Mutational review of an antibody Fv against an Acinetobacter phage tail assembly protein

Target, the phage tail assembly protein: MKLSILGTLPVALTVLVKGKAVTSREIEFSDIDSAELIKARSSGISGDYLQIHELCAKIKLVDSKGEKHAVPYDVLAFSTSANLKKLEELEYELLVKLQAESSENQSS

Starting Fv, with heavy (HC) and light (LC) variable domains each numbered sequentially: VH: QVQLVQSGAEVKKPGASVKVSCKASGYTFTDHFIVWVRQAPGQGLEWMGDLHPYRNFTFYSENFKGRVTMTRDTSTSTVYMELSSLRSEDTAVYYCARPGDEIPFIDHWGQGTLVTVSS VL: DIQMTQSPSSLSASVGDRVTITCQASQDISDLTSWYQQKPGKAPKLLIYYILLLQDGVPSRFSGSGSGQDYTLTISSLQPEDFATYYCLQRRNGVLTFGQGTKLEIK

The predicted pose of the binder on its target:
Amino acid sequence: MKLSILGTLPVALTVLVKGKAVTSREIEFSDIDSAELIKARSSGISGDYLQIHELCAKIKLVDSKGEKHAVPYDVLAFSTSANLKKLEELEYELLVKLQAESSENQSS
Amino acid sequence: QVQLVQSGAEVKKPGASVKVSCKASGYTFTDHFIVWVRQAPGQGLEWMGDLHPYRNFTFYSENFKGRVTMTRDTSTSTVYMELSSLRSEDTAVYYCARPGDEIPFIDHWGQGTLVTVSS
Amino acid sequence: DIQMTQSPSSLSASVGDRVTITCQASQDISDLTSWYQQKPGKAPKLLIYYILLLQDGVPSRFSGSGSGQDYTLTISSLQPEDFATYYCLQRRNGVLTFGQGTKLEIK
Repeated sequence: MKLSILGTLPVALTVLVKGKAVTSREIEFSDIDSAELIKARSSGISGDYLQIHELCAKIKLVDSKGEKHAVPYDVLAFSTSANLKKLEELEYELLVKLQAESSENQSS
Repeated sequence: QVQLVQSGAEVKKPGASVKVSCKASGYTFTDHFIVWVRQAPGQGLEWMGDLHPYRNFTFYSENFKGRVTMTRDTSTSTVYMELSSLRSEDTAVYYCARPGDEIPFIDHWGQGTLVTVSS
Repeated sequence: DIQMTQSPSSLSASVGDRVTITCQASQDISDLTSWYQQKPGKAPKLLIYYILLLQDGVPSRFSGSGSGQDYTLTISSLQPEDFATYYCLQRRNGVLTFGQGTKLEIK
């Protein structure tokens, strides 16, 4: 079962979806598999920006209708660092849930 | 009000270095990266690189890699761009800029700094 | 690397004319395309972002369009204050690439 958590960013992100702006503070932060992680890491920017590629692979922007949209690297990279800090907090929260889930699966 | 105030004009000889400052105000300095763009007289805009003050991330254009260094001083809310091994072709107006609050596009510009490189 | 070829390099037009400026990428690019206006001695000003969205305070006579490799800025009825140099800008994978500019002059 793929785990995710919902969060609210300090500052909204705007992405373009089918020619229309979608602006939201709501994000879904999800677990990704090894293939997804490898793909994100191979997106080819220097190690200083690798974290942002990985975060983009783990998040979706959730609009007012509950629809989920990809967040491109440059959208997140150009956003305020307050958003990056929030995403780091959500990443830690998800890590804790994944570790708890892994322990339960081993004992079942 | 977001303001980016740059240091004054400079005249340099070939082979020297120049360090241009960009003082930010009207927002939390570490919230946004700063982009450096230059424009030679009568020419177009050319991206040089950027620095994000939060984690001191830098990313340089291949055209300037090896000659450009960007640094910051969080205590003065100031970003610096240093260009070394100057040539006459480096004569330009140098701009600092930052993205808009909620859009990932450059929206705020400094006033520009003229750097003249002549023998 | 992505190259942005902007055309025309210069253009003479009259007040009231409809003007179209194009920017062509060397390969398919992201929707992080923007347009800037620059007047002599001034820093550039953001007009259009996300290909087609107007920045606050920009008159509705400005519009943007495009997809794939081809992007267009249109001014539907030129005003005296529109005579300036215009630049497209593309951002992809952290790299910013400007077009070479289009100087719009009064005829």

All structures and binding outcomes here are computational predictions, and none comes from an assay.

Mutant 1. HC F57R replaces a CDR-H2 phenylalanine that rests against the helical target residues D48 and Y49. With this mutation, the binder is predicted to hold the target about as tightly as the starting design does. The arginine stays against D48 and forms a salt bridge with it, but leaves Y49. The charge pair may simply offset the lost aromatic contact. The starting design remains the template, meaning the best design so far, on which each mutant is built and against which it is judged.

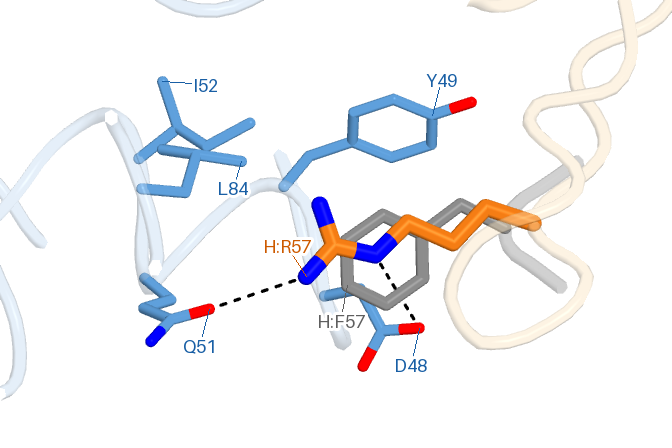
HC F57R beside target D48, Y49 and Q51, with the old side chain in gray, the new one in orange and target residues in blue. Each close-up shows one of several predicted models, with close polar atoms joined by dashes; the description keeps to bonds found in a majority of the models.

Mutant 2. HC F33L changes a CDR-H1 phenylalanine that lies against target F78, an aromatic residue on a helix. Predicted target engagement improves relative to the template. The leucine keeps the F78 contact and adds no new partner, so the contacts alone do not explain the gain. A smaller, more flexible hydrophobic group may fit against the target ring more comfortably than a second ring does. HC F33L is carried forward.

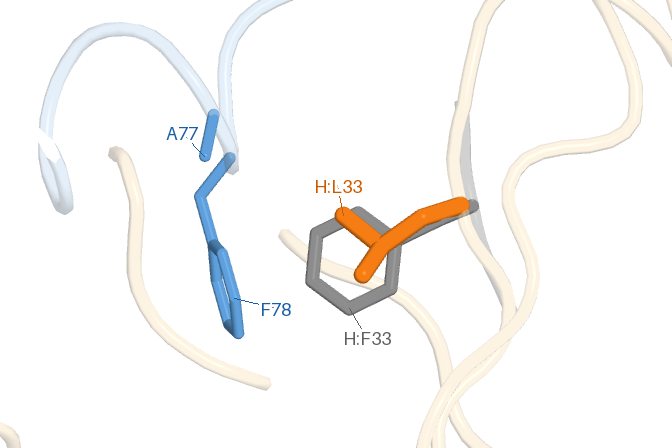
HC F33L with target A77 and F78.

Mutant 3. HC D101L alters a CDR-H3 aspartate that only grazes V11, in a target loop. Computed affinity decreases with the template as reference. The leucine makes firmer contact with V11, a pairing of aliphatic side chains that looks favorable and gives no clue to the loss. An added hydrophobic contact does not guarantee a better prediction, and HC D101 stays.

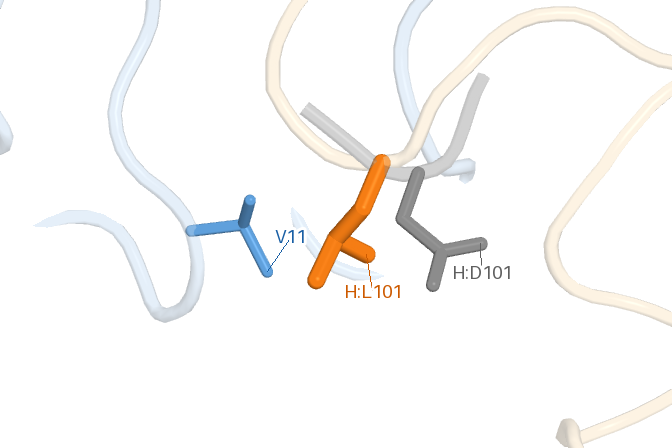
HC D101L next to target V11.

Mutant 4. HC F57Y adds a hydroxyl to the CDR-H2 ring, which in the current template touches target D48, Y49 and I52. In the model, the mutation seems to leave affinity intact. The tyrosine keeps D48 and Y49, loses I52 and forms a hydrogen bond to target Q51. Such a bond may earn little because both polar groups could otherwise bond to water. The template is unchanged.

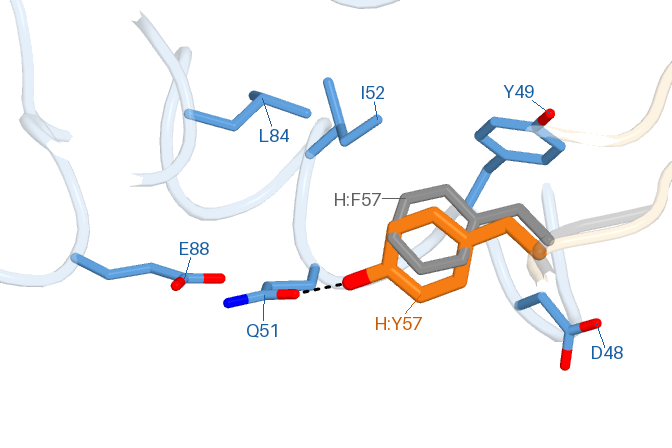
HC F57Y with target D48, Y49, Q51 and I52.

Mutant 5. HC R55H replaces the CDR-H2 arginine that forms a salt bridge with the helical target residue E88. What it produces is essentially unaltered predicted binding. The shorter, mostly uncharged histidine gives up the bridge and only brushes target L84 and E88. This suggests that the charge pair contributes little net energy, as is common for salt bridges near solvent. The template keeps HC R55.

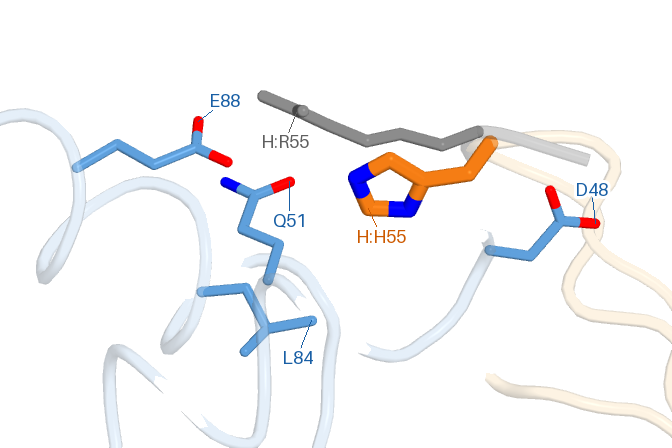
HC R55H near target Q51, L84 and E88.

Mutant 6. HC F59L changes another CDR-H2 phenylalanine, which sits against target I45 and Y49. The substitution is predicted to be roughly neutral for affinity. Leucine retains Y49 but no longer reaches I45, on a neighboring loop. An aliphatic group apparently covers the tyrosine well enough, and the I45 contact looks dispensable. The mutation is not kept.

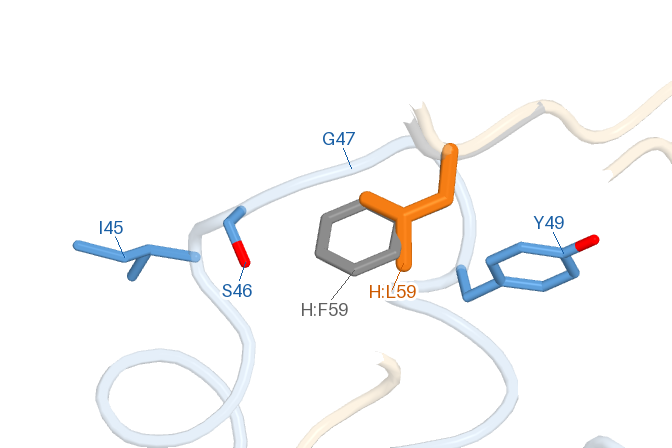
HC F59L with target I45 and Y49.

Mutant 7. LC L32F enlarges a CDR-L1 leucine whose only target partner is D74. With this mutation, the binder is predicted to bind more tightly. The ring spans target P72, D74 and V75, where a loop runs into a helix. CDR-H3 contacts also shift: HC E102 gains a backbone hydrogen bond to target T14 and leaves V11, while HC P104 leaves target F78. The likely source of the gain is broader coverage of the nonpolar proline and valine, which suit a flat hydrophobic ring. LC L32F joins HC F33L in the template.

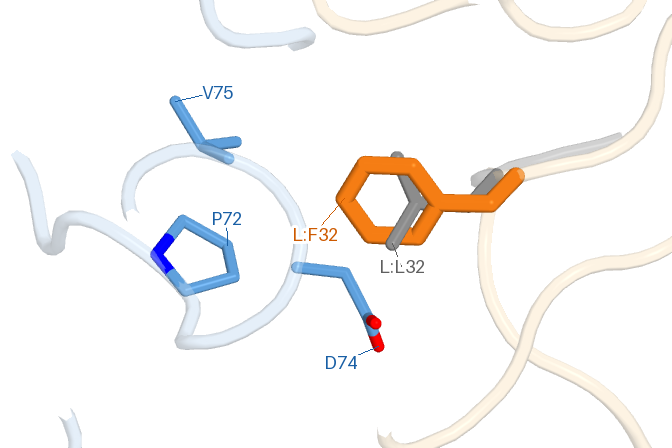
LC L32F with target P72, D74 and V75.

Mutant 8. HC F57R is tried on the updated template, where the phenylalanine rests on target D48 and Y49. Modeled engagement is comparable to that of the template. This time the arginine touches both residues and hydrogen-bonds to the backbone of target A77, with no salt bridge to D48. HC T58 and HC F59 gain backbone hydrogen bonds to target Y49, and HC E102 meets target A12. Different arginine contacts give the same outcome as in mutant 1, suggesting a permissive site. HC F57 stays.

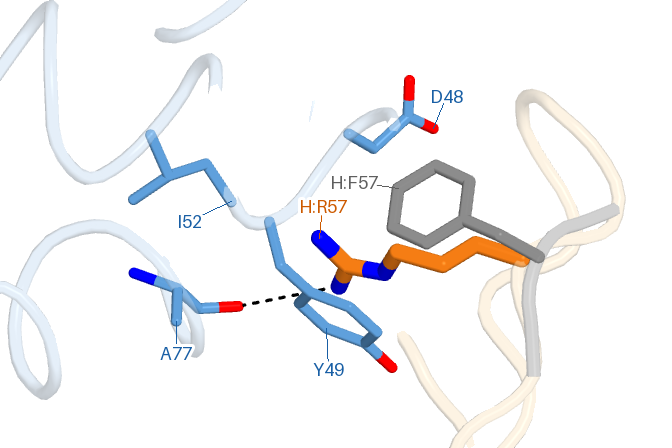
HC F57R with target D48, Y49, I52 and A77.

Mutant 9. HC F59Y puts a hydroxyl on the CDR-H2 ring that lies against target Y49. Predicted affinity is maintained. The tyrosine makes the same contact, and its hydroxyl finds no partner on the target. Phenylalanine, leucine and tyrosine all serve here, probably because each offers Y49 enough nonpolar surface. The template stands.

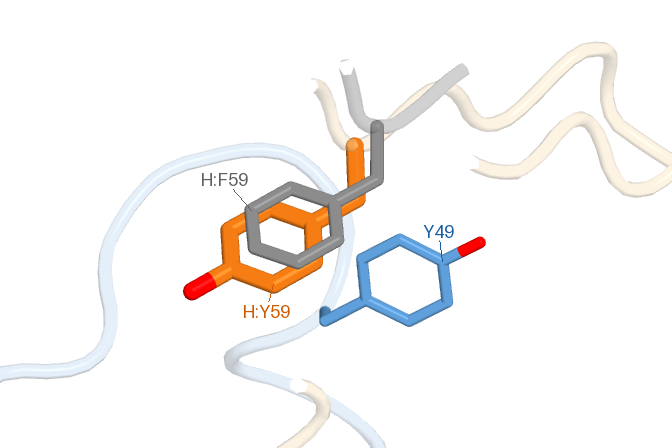
HC F59Y beside target Y49.

Mutant 10. HC H32Y replaces a CDR-H1 histidine that contacts T80, in a short target loop. The mutation seems to leave computed affinity about where it was. The larger ring reaches target S79 as well as T80, and HC E102 picks up target A12, but HC D31 loses its backbone hydrogen bond to T80. These changes may cancel, and small polar residues offer a ring little hydrophobic reward. HC H32 is retained.

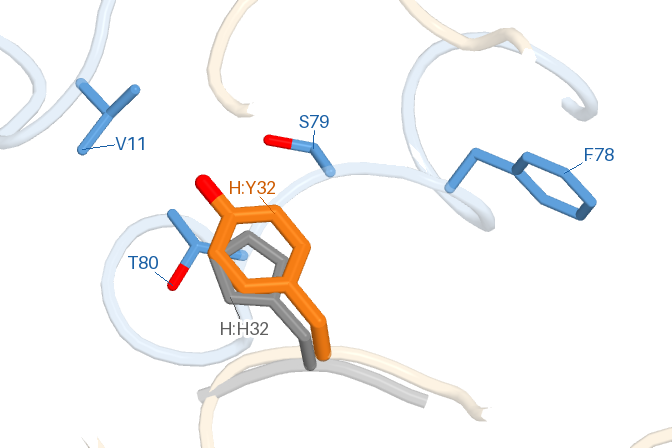
HC H32Y with target F78, S79 and T80.

Mutant 11. LC F32S puts a small polar residue in place of the CDR-L1 ring covering target P72, D74 and V75. The result is weaker predicted binding. Serine makes no lasting contact with the target. LC Y50 loses target V15, and hydrogen bonds from LC R91 to the target D74 backbone and from HC E102 to target T14 disappear. HC E102 and HC P104 return to target V11 and F78, respectively, without making up the loss. Uncovering the proline and valine is the likely cost, and LC F32 stays.

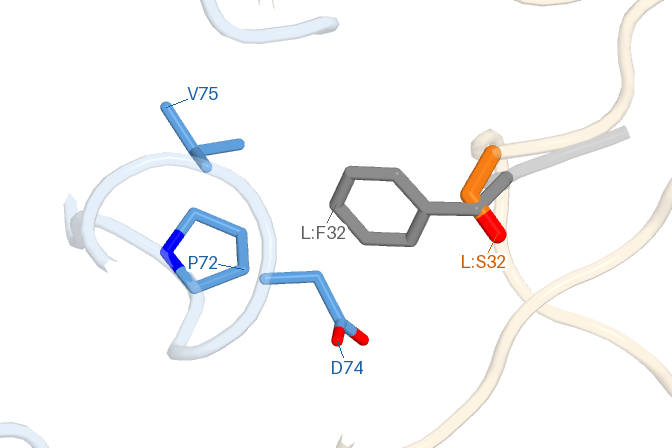
LC F32S with target P72, D74 and V75.

Mutant 12. LC F32Y adds a hydroxyl to the same ring over target P72, D74 and V75. The substitution sharply reduces predicted affinity, even more than serine does. Yet the tyrosine touches the same residues as phenylalanine. As with serine, LC Y50 loses target V15, HC E102 trades its bond to target T14 for contact with V11, and HC P104 regains target F78. These shifts do not explain the size of the drop. The hydroxyl may be crowded, or buried without a partner, at a site that prefers a wholly nonpolar group. The template keeps LC F32.

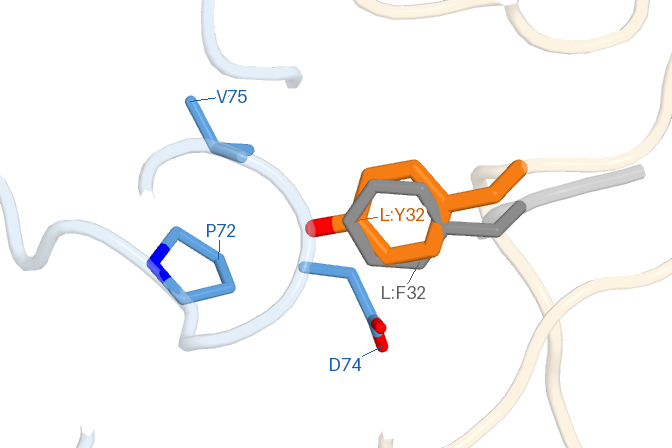
LC F32Y with target P72, D74 and V75.

Mutant 13. HC R55F exchanges the CDR-H2 arginine paired with target E88 for an aromatic residue. With this mutation, the binder is expected to bind about as tightly as the template. The salt bridge goes, and the ring settles against target S81 and L84. Since histidine is also tolerated with hardly any contact, the simplest inference is that this side chain contributes little in any of the forms tried. The mutation is not carried forward.

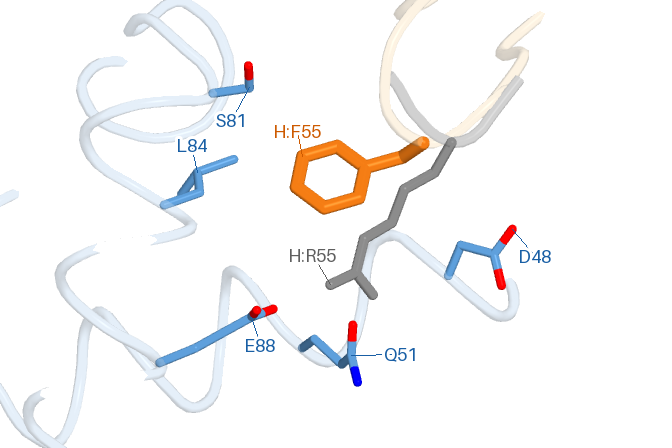
HC R55F near target S81, L84 and E88.

Mutant 14. LC G94H adds a side chain at a CDR-L3 glycine whose only contact is a backbone hydrogen bond to target D74. Predicted engagement improves over the template. The histidine preserves that bond, lies against target Y49, Y73 and F78, and hydrogen-bonds to Y73. In CDR-H3, HC P104 and HC I106 come into contact with target F78, and HC E102 trades its bond to target T14 for contact with V11. The imidazole probably fills space that glycine leaves empty, offering both a flat face to the aromatic cluster and a polar partner to the tyrosine. LC G94H enters the template.

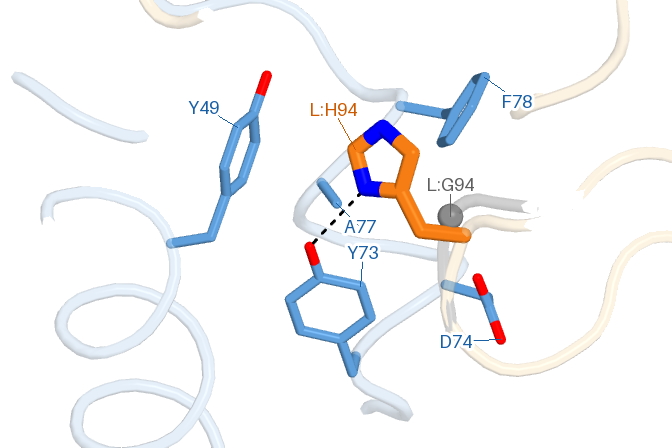
LC G94H with target Y49, Y73, D74 and F78.

Mutant 15. HC D101W places a large indole at the CDR-H3 aspartate that lightly brushes target V11. Computed affinity holds at about the template's level. The tryptophan contacts target T80 instead. HC H32, H52 and E102 gain contacts with target S79, S81 and A12, respectively, while HC E102 leaves target V11 and HC I106 leaves target F78. Gains and losses may balance. Tryptophan also removes the charge and is larger than leucine, so neither charge nor bulk alone accounts for mutant 3, although the templates differ. HC D101 stays.

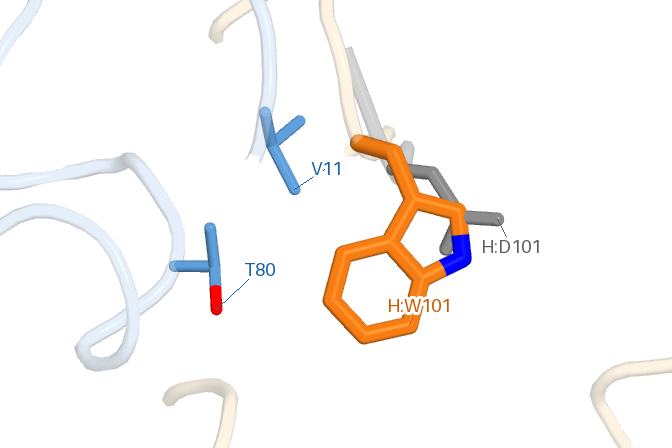
HC D101W with target V11 and T80.

Mutant 16. HC T58W enlarges a CDR-H2 threonine that has only marginal contact with target Y49. The mutation seems to leave predicted affinity intact. Tryptophan is just as marginal against Y49, and HC Y54 loses its contact with target K85. The side chain probably points away from the interface, where extra bulk achieves little. The template is unchanged.

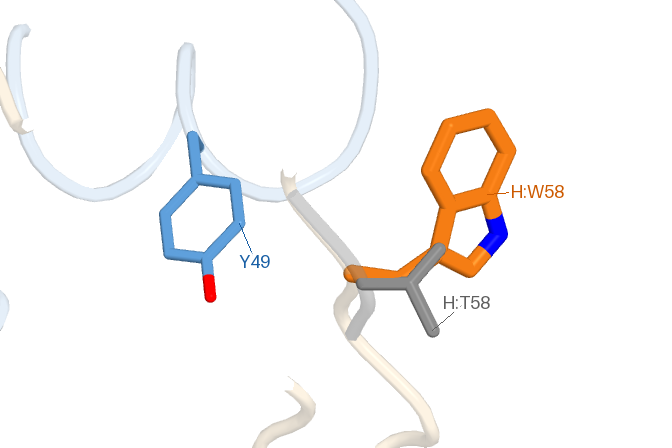
HC T58W near target Y49.

Mutant 17. HC Y54V shortens a CDR-H2 tyrosine that lies along target S81, L84 and K85 and hydrogen-bonds to E88. It leaves modeled binding essentially unaltered. Valine keeps only S81. HC H52 also meets target S81, and HC E102 leaves target V11 for contact with A12 and a backbone hydrogen bond to T14. Either these shifts compensate or, as the HC R55 mutants also suggest, the target surface around L84 and E88 contributes little. HC Y54 is retained.

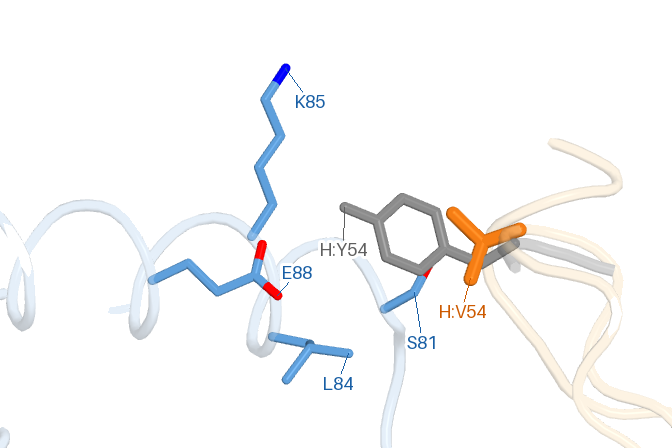
HC Y54V with target S81, L84, K85 and E88.

The best design overall is mutant 14, which carries HC F33L, LC L32F and LC G94H. It is predicted to bind far better than the starting Fv, and its interface is modeled with confidence.

Final sequence: VH: QVQLVQSGAEVKKPGASVKVSCKASGYTFTDHLIVWVRQAPGQGLEWMGDLHPYRNFTFYSENFKGRVTMTRDTSTSTVYMELSSLRSEDTAVYYCARPGDEIPFIDHWGQGTLVTVSS VL: DIQMTQSPSSLSASVGDRVTITCQASQDISDFTSWYQQKPGKAPKLLIYYILLLQDGVPSRFSGSGSGQDYTLTISSLQPEDFATYYCLQRRNHVLTFGQGTKLEIK

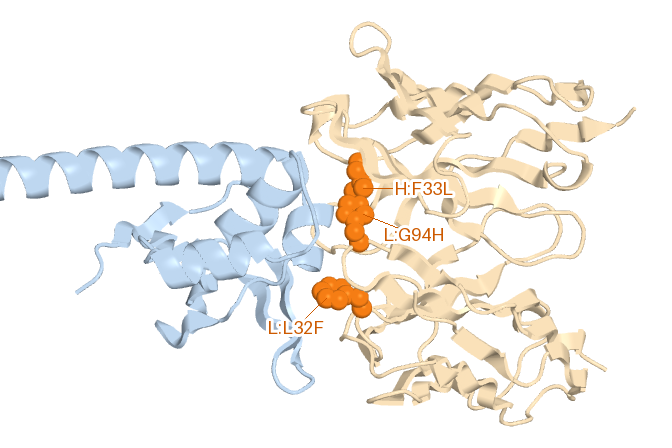
The whole final complex, with the target in pale blue, the binder in pale orange and the side chains that differ from the start as orange spheres.

The predictions favor close, largely nonpolar coverage of the target from P72 to F78, together with nearby Y49. Each improvement arises there. Target F78 is surrounded by HC L33, P99, P104 and I106 and by LC R91, H94 and L96. At HC 33, leucine is preferred to phenylalanine. At LC 32, phenylalanine covers target P72 and V75 better than the other residues tried. At LC 94, histidine supplies a ring that meets the target's aromatic cluster and hydrogen-bonds to Y73.

Polar contacts frame this center. Target D74 takes a salt bridge from LC R91 and backbone hydrogen bonds from LC N93 and H94. The backbone of HC T30 and D31 holds target T80 and S81, while LC Y50 and D31 meet the target strand at T14 and L16. These contacts are present in both the starting and final designs, though their individual value is untested.

CDR-H2 is permissive: no mutation tried at HC 54, 55, 57, 58 or 59 appreciably changes predicted binding, whether it adds or removes a salt bridge or hydrogen bond. Tyrosine at HC 32 and tryptophan at HC 101 likewise bring no gain. The predictions argue against leucine at HC 101, against serine at LC 32 and, most strongly, against tyrosine at LC 32, where the favored side chain is an aromatic ring without a hydroxyl.